# Designing an antibody Fv against rat HTR4

The target is the IGFBP N-terminal domain of the rat serine protease HTR4.

Target sequence: VSLPCPDACDPTRCPPLPSCSAGSALVPDRCGCCQVCAAVEGQECGGARGRPCVPGLRCGAPFSREPSGRAWLGTCGCA

Starting Fv, with heavy chain (HC) and light chain (LC) each numbered sequentially: VH: EVQLQQSGAELVKPGASVKLSCTASGFLIWARNIHWVKQRPEKGLEWIGRIIPVWDTAKYDPKFQDKATITADTSSNTAYLQLSSLTSEDTAVYYCAGQRYLELAYWGQGTTLTVSS VL: DIQMTQSPASLSASVGETVTITCRASGNIGKLLAWYQQKQGKSPQLLVYNANKLADGVPSRFSGSGSGTQYSLKINSLQPEDFGSYYCQHYKTLPYTFGGGTKLEIK

A model of the two together, with the target as the first chain:
């Protein structure tokens, strides 16, 4: 579903840490080396690095292709 | 205050399985990696594996790949270590630990497992 | 897998002395290394992370150093409460292995 994780963690290659939206928090990315903000309702989720939804929401339609073309983006919502 | 509270001591027979628990308070485990560490009597620390609860993905030291299963239940804020096909080599204290950056900043009090015929 | 070789395995020293414990990694770990202290009967506690950064509440007499494959923990002006075991751990690549430990006894 997503790109394979690198064998080694290089924290200097992690994206800059953003401020997360209200109701969100920084969480480990899919590979466990870097952090991303969890997506709240209406925000995009998924993608190559994998952005999860906050607890209680699911990553679903509508879907779109990430600009890189490598992965799908969904939208966090109920049910 | 951040705490990891582990389940109580276990005495089990060879061949059985056991499931150890690690409950967090003061933080939500879905946002942190949880690690498990083994320490046999008079031995050092051995890294077993870790889970990323938000992704429900676990990785293990190959030595423990067929012995250990790490899971998490974010609704109860609890991580678990299941050990199967127990032998005397599994007699140890087992720690859960919470990751801060990449290092293990928060440690549970440990659970003693004794495997005895 | 990266192996951590920790030395010495045991060490005896007097209060007020300075001691150094070392860890050697079998491959470059880029300062992705932590030091832990474990007092008898207790859980490990984080002392140093990323090779040279002190964890909150750790006395300044502790310091970490190193790069590449060679790392050290230094304890200046040893105190009675410093006895116990010390472990290094790398977190560069899975598995995140520990060193064999150093038991520090105060004379």
């Amino acid at each position: 579903v997503s790109l394979p994780c690198p064998d080694a963690c290089d924290p200097t290659r992690c994206p800059p840490l953003p401020s997360c939206s209200a109701g969100s928090a920084l969480v480990p990315d899919r590979c466990g080396c870097c952090q991303v903000c969890a997506a709240v309702e209406g925000q995009e989720c998924g993608g190559a690095r994998g952005r999860p939804c906050v607890p209680g929401l699911r990553c679903g339609a509508p879907f779109s292709r990430e600009p890189s073309g490598r992965a799908w983006l969904g939208t966090c919502g109920c049910a | 205050e951040v705490q990891l509270q582990q389940s109580g001591a276990e005495l089990v027979k060879p061949g059985a399985s056991v499931k150890l628990s690690c409950t967090a308070s003061g933080f939500l485990i879905w946002a942190r990696n949880i690690h498990w560490v083994k320490q046999r009597p008079e031995k050092g620390l051995e890294w077993i594996g870790r889970i990323i609860p938000v992704w429900d993905t676990a990785k293990y030291d190959p030595k423990f790949q067929d012995k250990a299963t790490i899971t998490a239940d974010t609704s109860s804020n609890t991580a678990y270590l299941q050990l199967s096909s127990l032998t005397s080599e599994d007699t140890a204290v087992y720690y859960c630990a919470g990751q801060r950056y990449l290092e293990l900043a928060y440690w549970g009090q440990g659970t003693t497992l004794t495997v005895s015929s | 897998d990266i192996q951590m070789t920790q030395s010495p395995a045991s060490l005896s020293a007097s209060v007020g002395e300075t001691v150094t414990i070392t860890c050697r990694a079998s491959g470059n770990i880029g300062k992705l290394l932590a030091w832990y202290q474990q007092k008898q009967g207790k859980s490990p506690q984080l002392l140093v992370y990323n090779a040279n950064k002190l964890a909150d509440g750790v006395p300044s007499r502790f310091s970490g150093s190193g790069s590449g494959t060679q790392y050290s923990l230094k304890i200046n002006s040893l105190q009675p409460e410093d006895f116990g075991s010390y472990y290094c751990q790398h977190y560069k690549t899975l598995p995140y292995t520990f060193g064999g430990g150093t038991k520090l006894e105060i004379k």

All structures here are models, and every effect on binding is a computed estimate that no experiment has checked.

## Design 1: HC L102M + LC T93D

HC L102, in CDR-H3, rests against target C9, and LC T93, in CDR-L3, against target A8. Replacing both is predicted to be harmless, without an advantage, so the starting Fv remains the working design.

The methionine reaches target P11 and C33, while the aspartate only grazes A8. New contacts form with target G32 and T12, but LC K92 loses its backbone hydrogen bond to C9. These gains and losses may cancel.

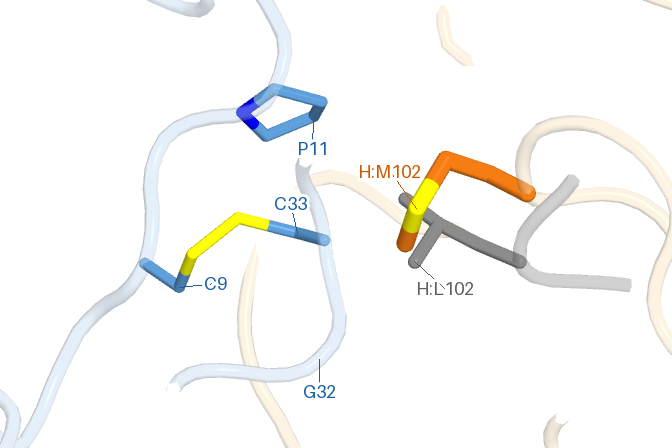
HC L102M near target C9, P11, G32 and C33, with the old side chain gray, the new one orange and target residues blue. Only one of the repeated predictions is pictured each time, with dashes for its possible hydrogen bonds; a bond that most other predictions lack is treated as absent in the text.

## Design 2: HC V54N

HC V54, in CDR-H2, lies against target P52. With asparagine here, predicted binding is much weaker. The model finds no reliable placement for the antibody, perhaps because a polar amide is a poor partner for proline's nonpolar ring.

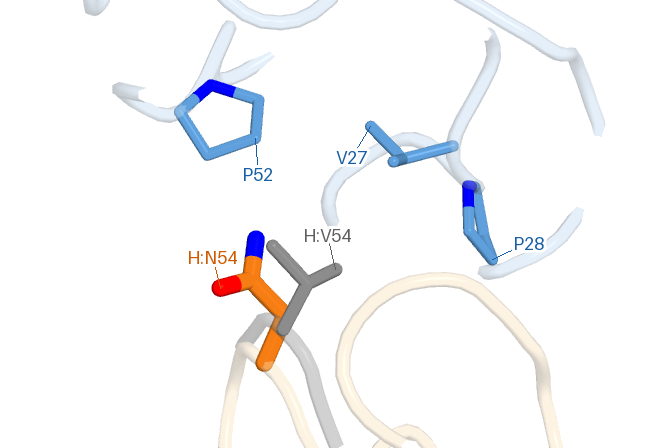
HC V54N with target V27, P28 and P52.

## Design 3: LC Y91N

LC Y91, in CDR-L3, makes only glancing contact with target C9. The calculation is indifferent to this replacement, and it is not kept. Asparagine is just as peripheral, suggesting that the aromatic ring adds little to the interface.

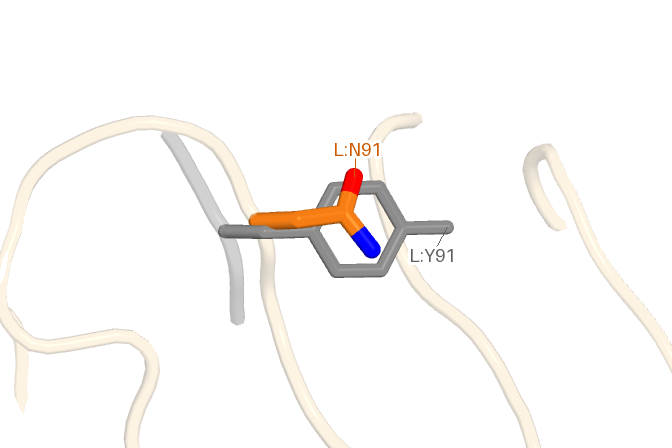
LC Y91N, with no target residue close enough to draw.

## Design 4: HC R50Q

HC R50, in CDR-H2, just brushes target C31. Glutamine is disfavored by the calculation. It makes no lasting target contact, and HC N33 slips off target P28, although HC V54 gains P28 and HC L102 gains P11. The arginine may matter by positioning its neighbors.

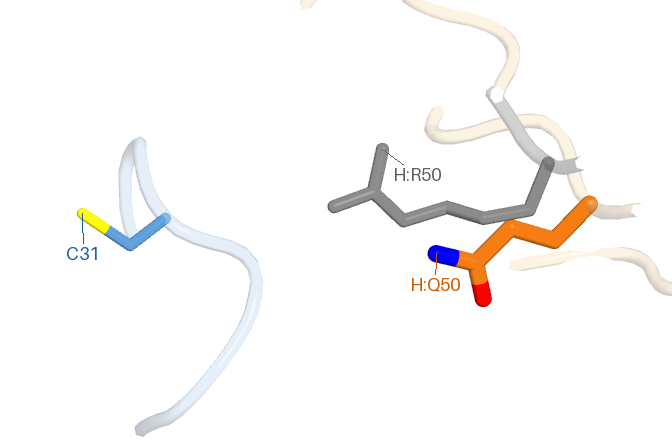
HC R50Q beside target C31.

## Design 5: HC R32Y + HC I52V

HC R32, in CDR-H1, skims target P28, while HC I52, in CDR-H2, sits firmly against it. The pair of replacements gives a far poorer predicted binder, with no dependable pose. Shortening isoleucine could loosen the fit around P28, or tyrosine could disturb CDR-H1; this design cannot separate the two.

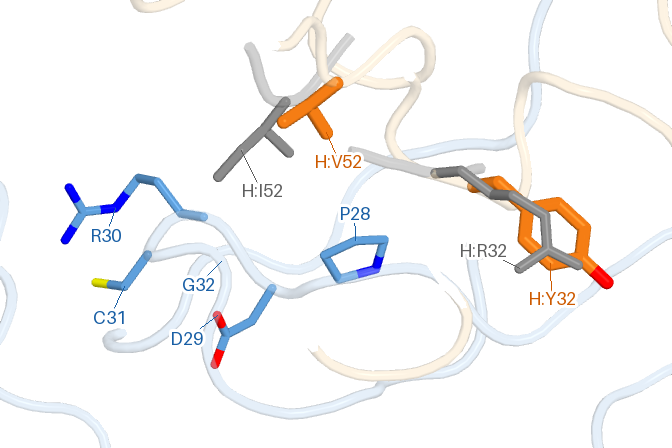
HC R32Y + HC I52V near target P28, D29, R30, C31 and G32.

## Design 6: HC I52Y

This time HC I52, a partner of target P28, changes alone. Tyrosine is predicted to be very harmful, and the complex cannot be modeled with confidence. A broad, rigid ring probably fits badly in a space suited to a compact aliphatic side chain.

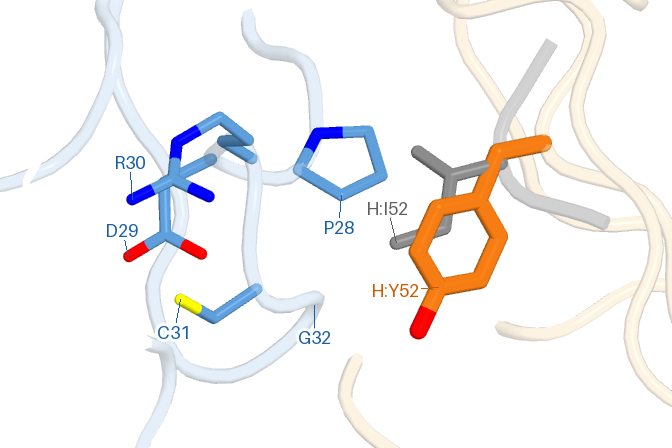
HC I52Y alongside the target stretch from P28 to G32.

## Design 7: HC I52L + HC W55E

HC I52 meets target P28. Nearby, HC W55 hydrogen-bonds to the backbone of target P28 and D29 and lies against D29, R30, G50, R51 and P52. The calculation strongly disfavors replacing the two together.

No trustworthy pose emerges. Losing tryptophan is a plausible cause, since glutamate has neither its broad surface nor its ring hydrogen-bond donor, but the leucine's share is not isolated.

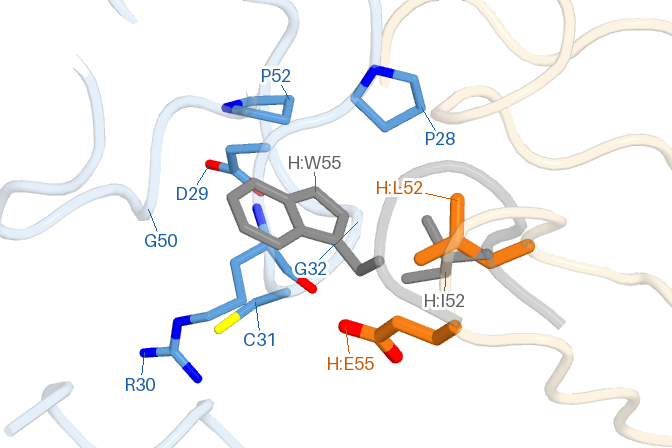
HC I52L + HC W55E with target P28 through G32, G50 and P52.

## Design 8: HC unchanged, LC Y91L

LC Y91, at the fringe of target C9, now becomes leucine. Predicted binding is essentially unchanged, and the tyrosine stays. Leucine has no consistent target contact, which again suggests that this position contributes little.

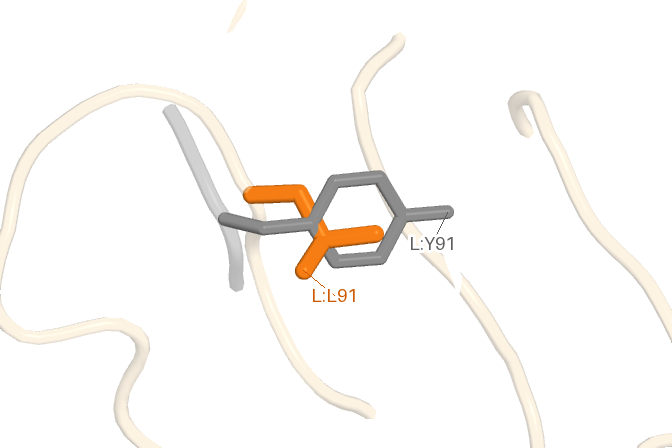
LC Y91L, with no target residue within drawing range.

## Design 9: HC A31I

HC A31, in CDR-H1, lightly touches target L26, V27 and P28. Isoleucine is predicted to be harmless but no help, and is not adopted. Both it and HC V54 now press against target V27, yet this extra nonpolar contact brings no evident benefit.

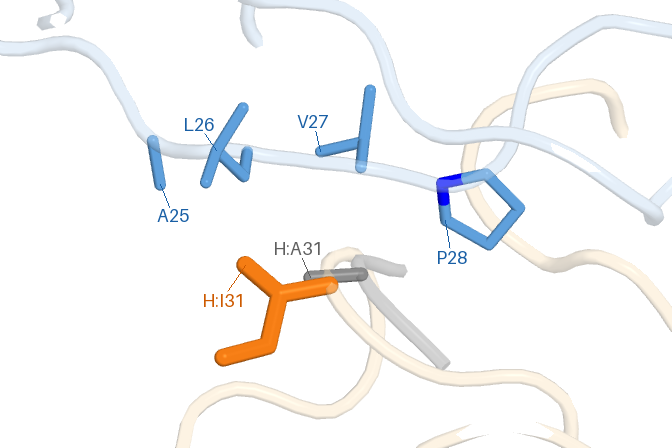
HC A31I beside target A25, L26, V27 and P28.

## Design 10: HC Q99H

HC Q99, in CDR-H3, grazes target G32. Histidine yields an equivalent predicted binder, leaving the working design as it is. The ring only brushes target P28, and HC L102 loses contact with C9. Neither side chain at position 99 seems closely engaged.

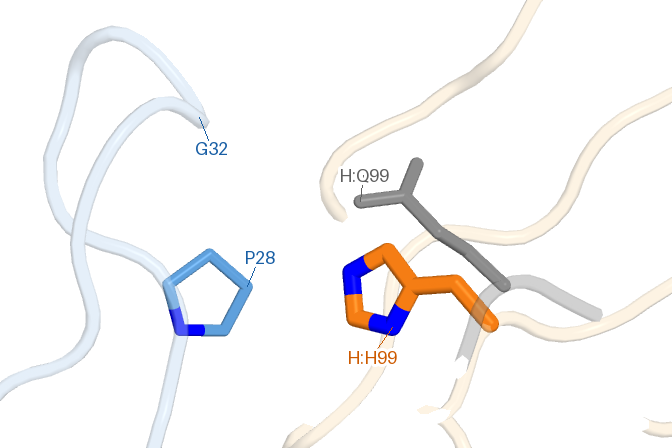
HC Q99H with target P28 and G32.

## Design 11: HC N33I

HC N33, in CDR-H1, sits against target P28. Isoleucine is favored by the calculation, and this becomes the working design. It keeps the P28 contact and extends to target G32. A branched hydrocarbon likely matches the proline ring and the small glycine better than a polar amide does.

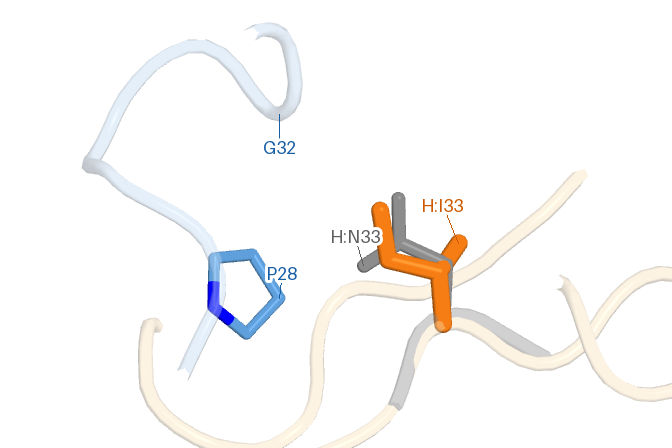
HC N33I next to target P28 and G32.

## Design 12: HC Q99A + HC L102F

In the current working design, HC Q99 skims target G32, and HC L102 is only loosely in touch with P11, G32 and C33. Predicted binding holds level with both replaced, so neither is retained.

Alanine has no stable contact, phenylalanine settles against target C9 and C33, and HC Y101 picks up target Q35. The added contacts do not explain the flat result, though the replacements could offset each other.

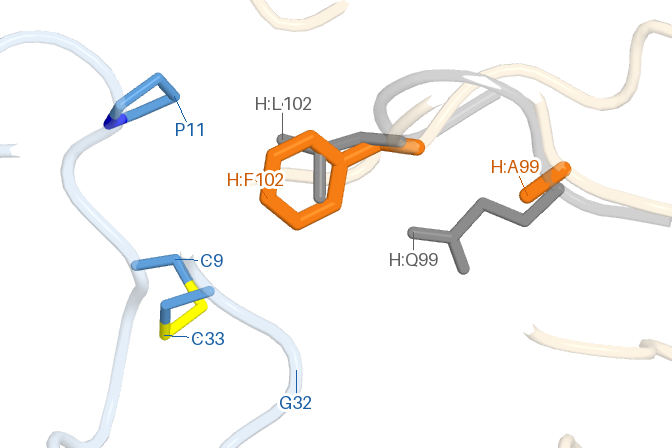
HC Q99A + HC L102F near target C9, P11, G32 and C33.

## Design 13: HC A31E

HC A31 still makes faint contact with target L26, V27 and P28. Predicted binding is stronger with glutamate, which joins HC I33 in the working design.

The new side chain lies against target A25, and HC V54 gains V27. No salt bridge appears, and the V27 contact also arose with A31I, to no advantage. Reaching A25 may help, but the cause is uncertain.

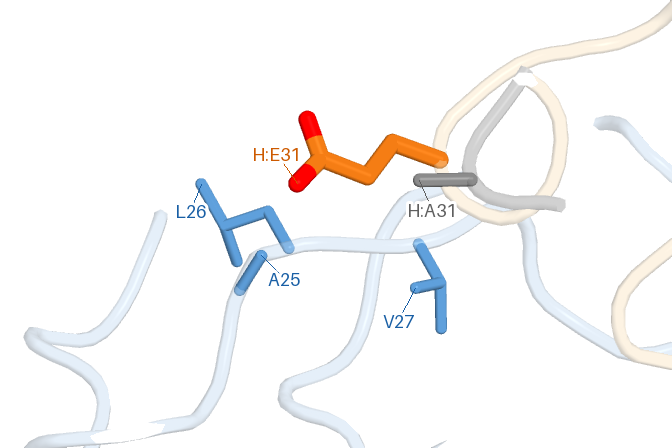
HC A31E beside target A25, L26 and V27.

## Design 14: LC K92R

LC K92, in CDR-L3, now rests on target A8. The calculation has no preference between lysine and arginine, so lysine stays. Arginine preserves the A8 contact and hydrogen-bonds to the backbone of target C9, a bond that may do little more than replace one to water.

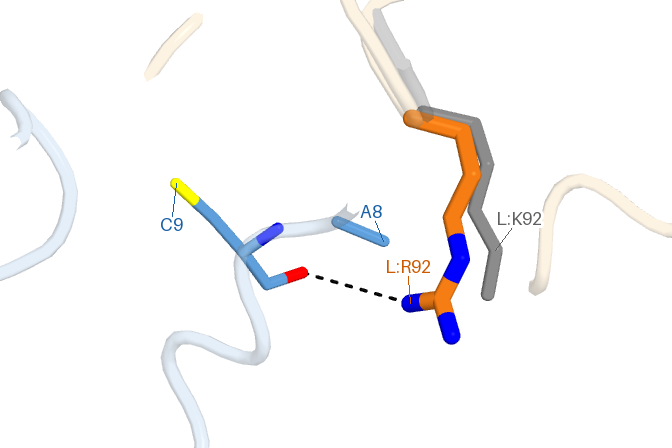
LC K92R with target A8 and C9.

## Design 15: HC I52L

HC I52, still against target P28, is replaced by leucine alone. This is predicted to be harmless, though it is not carried forward. Leucine keeps the P28 contact, presumably because it matches isoleucine in size and character. That points toward W55E as the problem in design 7, although the working design has since changed.

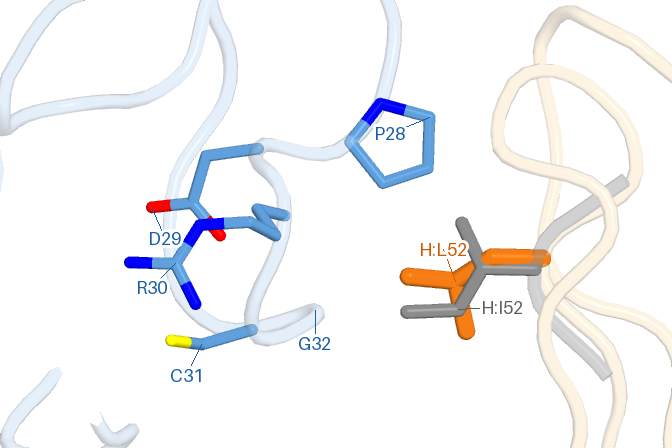
HC I52L alongside target P28, D29, R30, C31 and G32.

## Design 16: HC V54I + HC L102F

HC V54 contacts target V27 and P52, and HC L102 contacts target P11. Together, the replacements make a better predicted binder, and both enter the working design.

Isoleucine adds target P55 to valine's contacts, while phenylalanine spans C9, P11 and C33. HC W30 gains target A25, and HC I33 lets go of G32. Larger nonpolar side chains probably cover these patches more fully, but neither replacement was tried alone, so the credit belongs to the pair.

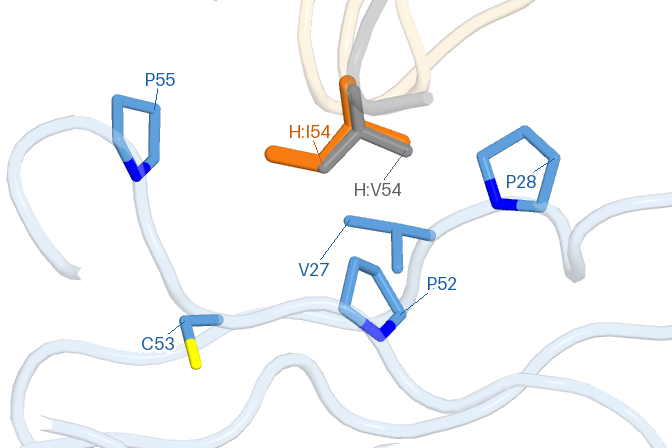
HC V54I with target V27, P28, P52, C53 and P55.

## Design 17: HC I52Y

HC I52 still leans on target P28 when tyrosine is tried in the updated working design. Predicted binding is far weaker, and isoleucine stays.

Tyrosine contacts target C31 and G32 and hydrogen-bonds to the C31 backbone, but gives up P28. The new contacts apparently cannot make up for a snug fit against that proline.

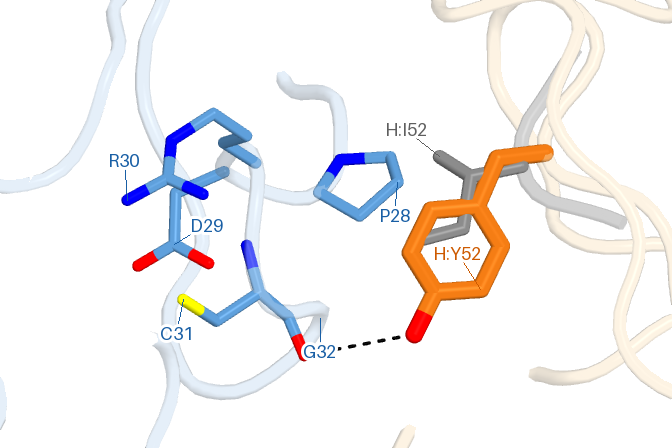
HC I52Y near the target segment from P28 to G32.

## What the predictions favor

The best overall is design 16, carrying HC A31E + HC N33I + HC V54I + HC L102F. It is a much better predicted binder than the starting Fv, and its interface is modeled with confidence.

Final sequence: VH: EVQLQQSGAELVKPGASVKLSCTASGFLIWERIIHWVKQRPEKGLEWIGRIIPIWDTAKYDPKFQDKATITADTSSNTAYLQLSSLTSEDTAVYYCAGQRYFELAYWGQGTTLTVSS VL: DIQMTQSPASLSASVGETVTITCRASGNIGKLLAWYQQKQGKSPQLLVYNANKLADGVPSRFSGSGSGTQYSLKINSLQPEDFGSYYCQHYKTLPYTFGGGTKLEIK

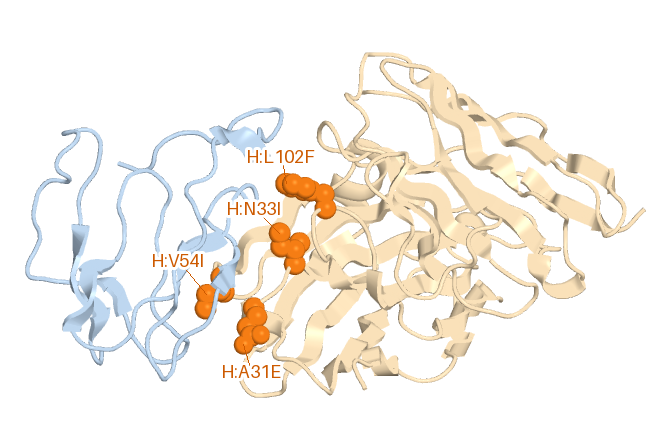
The final complex, with the target pale blue, the binder pale orange and side chains that differ from the start as orange spheres.

The predictions favor an interface carried mostly by the heavy chain, with nonpolar side chains covering the target's prolines. Around target P28, they prefer isoleucine at HC 33 and isoleucine or leucine at HC 52. HC I54 covers target V27, P52 and P55, while HC W30, never varied, meets target A25, V27, V54 and P55. HC W55 combines a broad surface with hydrogen bonds to the target backbone.

Glutamate is preferred at HC 31, beside target A25. Phenylalanine at HC 102, favored in combination with HC I54, covers target C9, P11 and C33, with HC Y101 also on P11. The light chain contributes T93 against target A8, and the replacements tried at LC 91 to 93 and HC 99 appear to matter little.

The calculations advise against tyrosine at HC 52, asparagine at HC 54 and glutamine in place of HC R50. They also disfavor HC R32Y + HC I52V and, by inference, trading HC W55 for glutamate.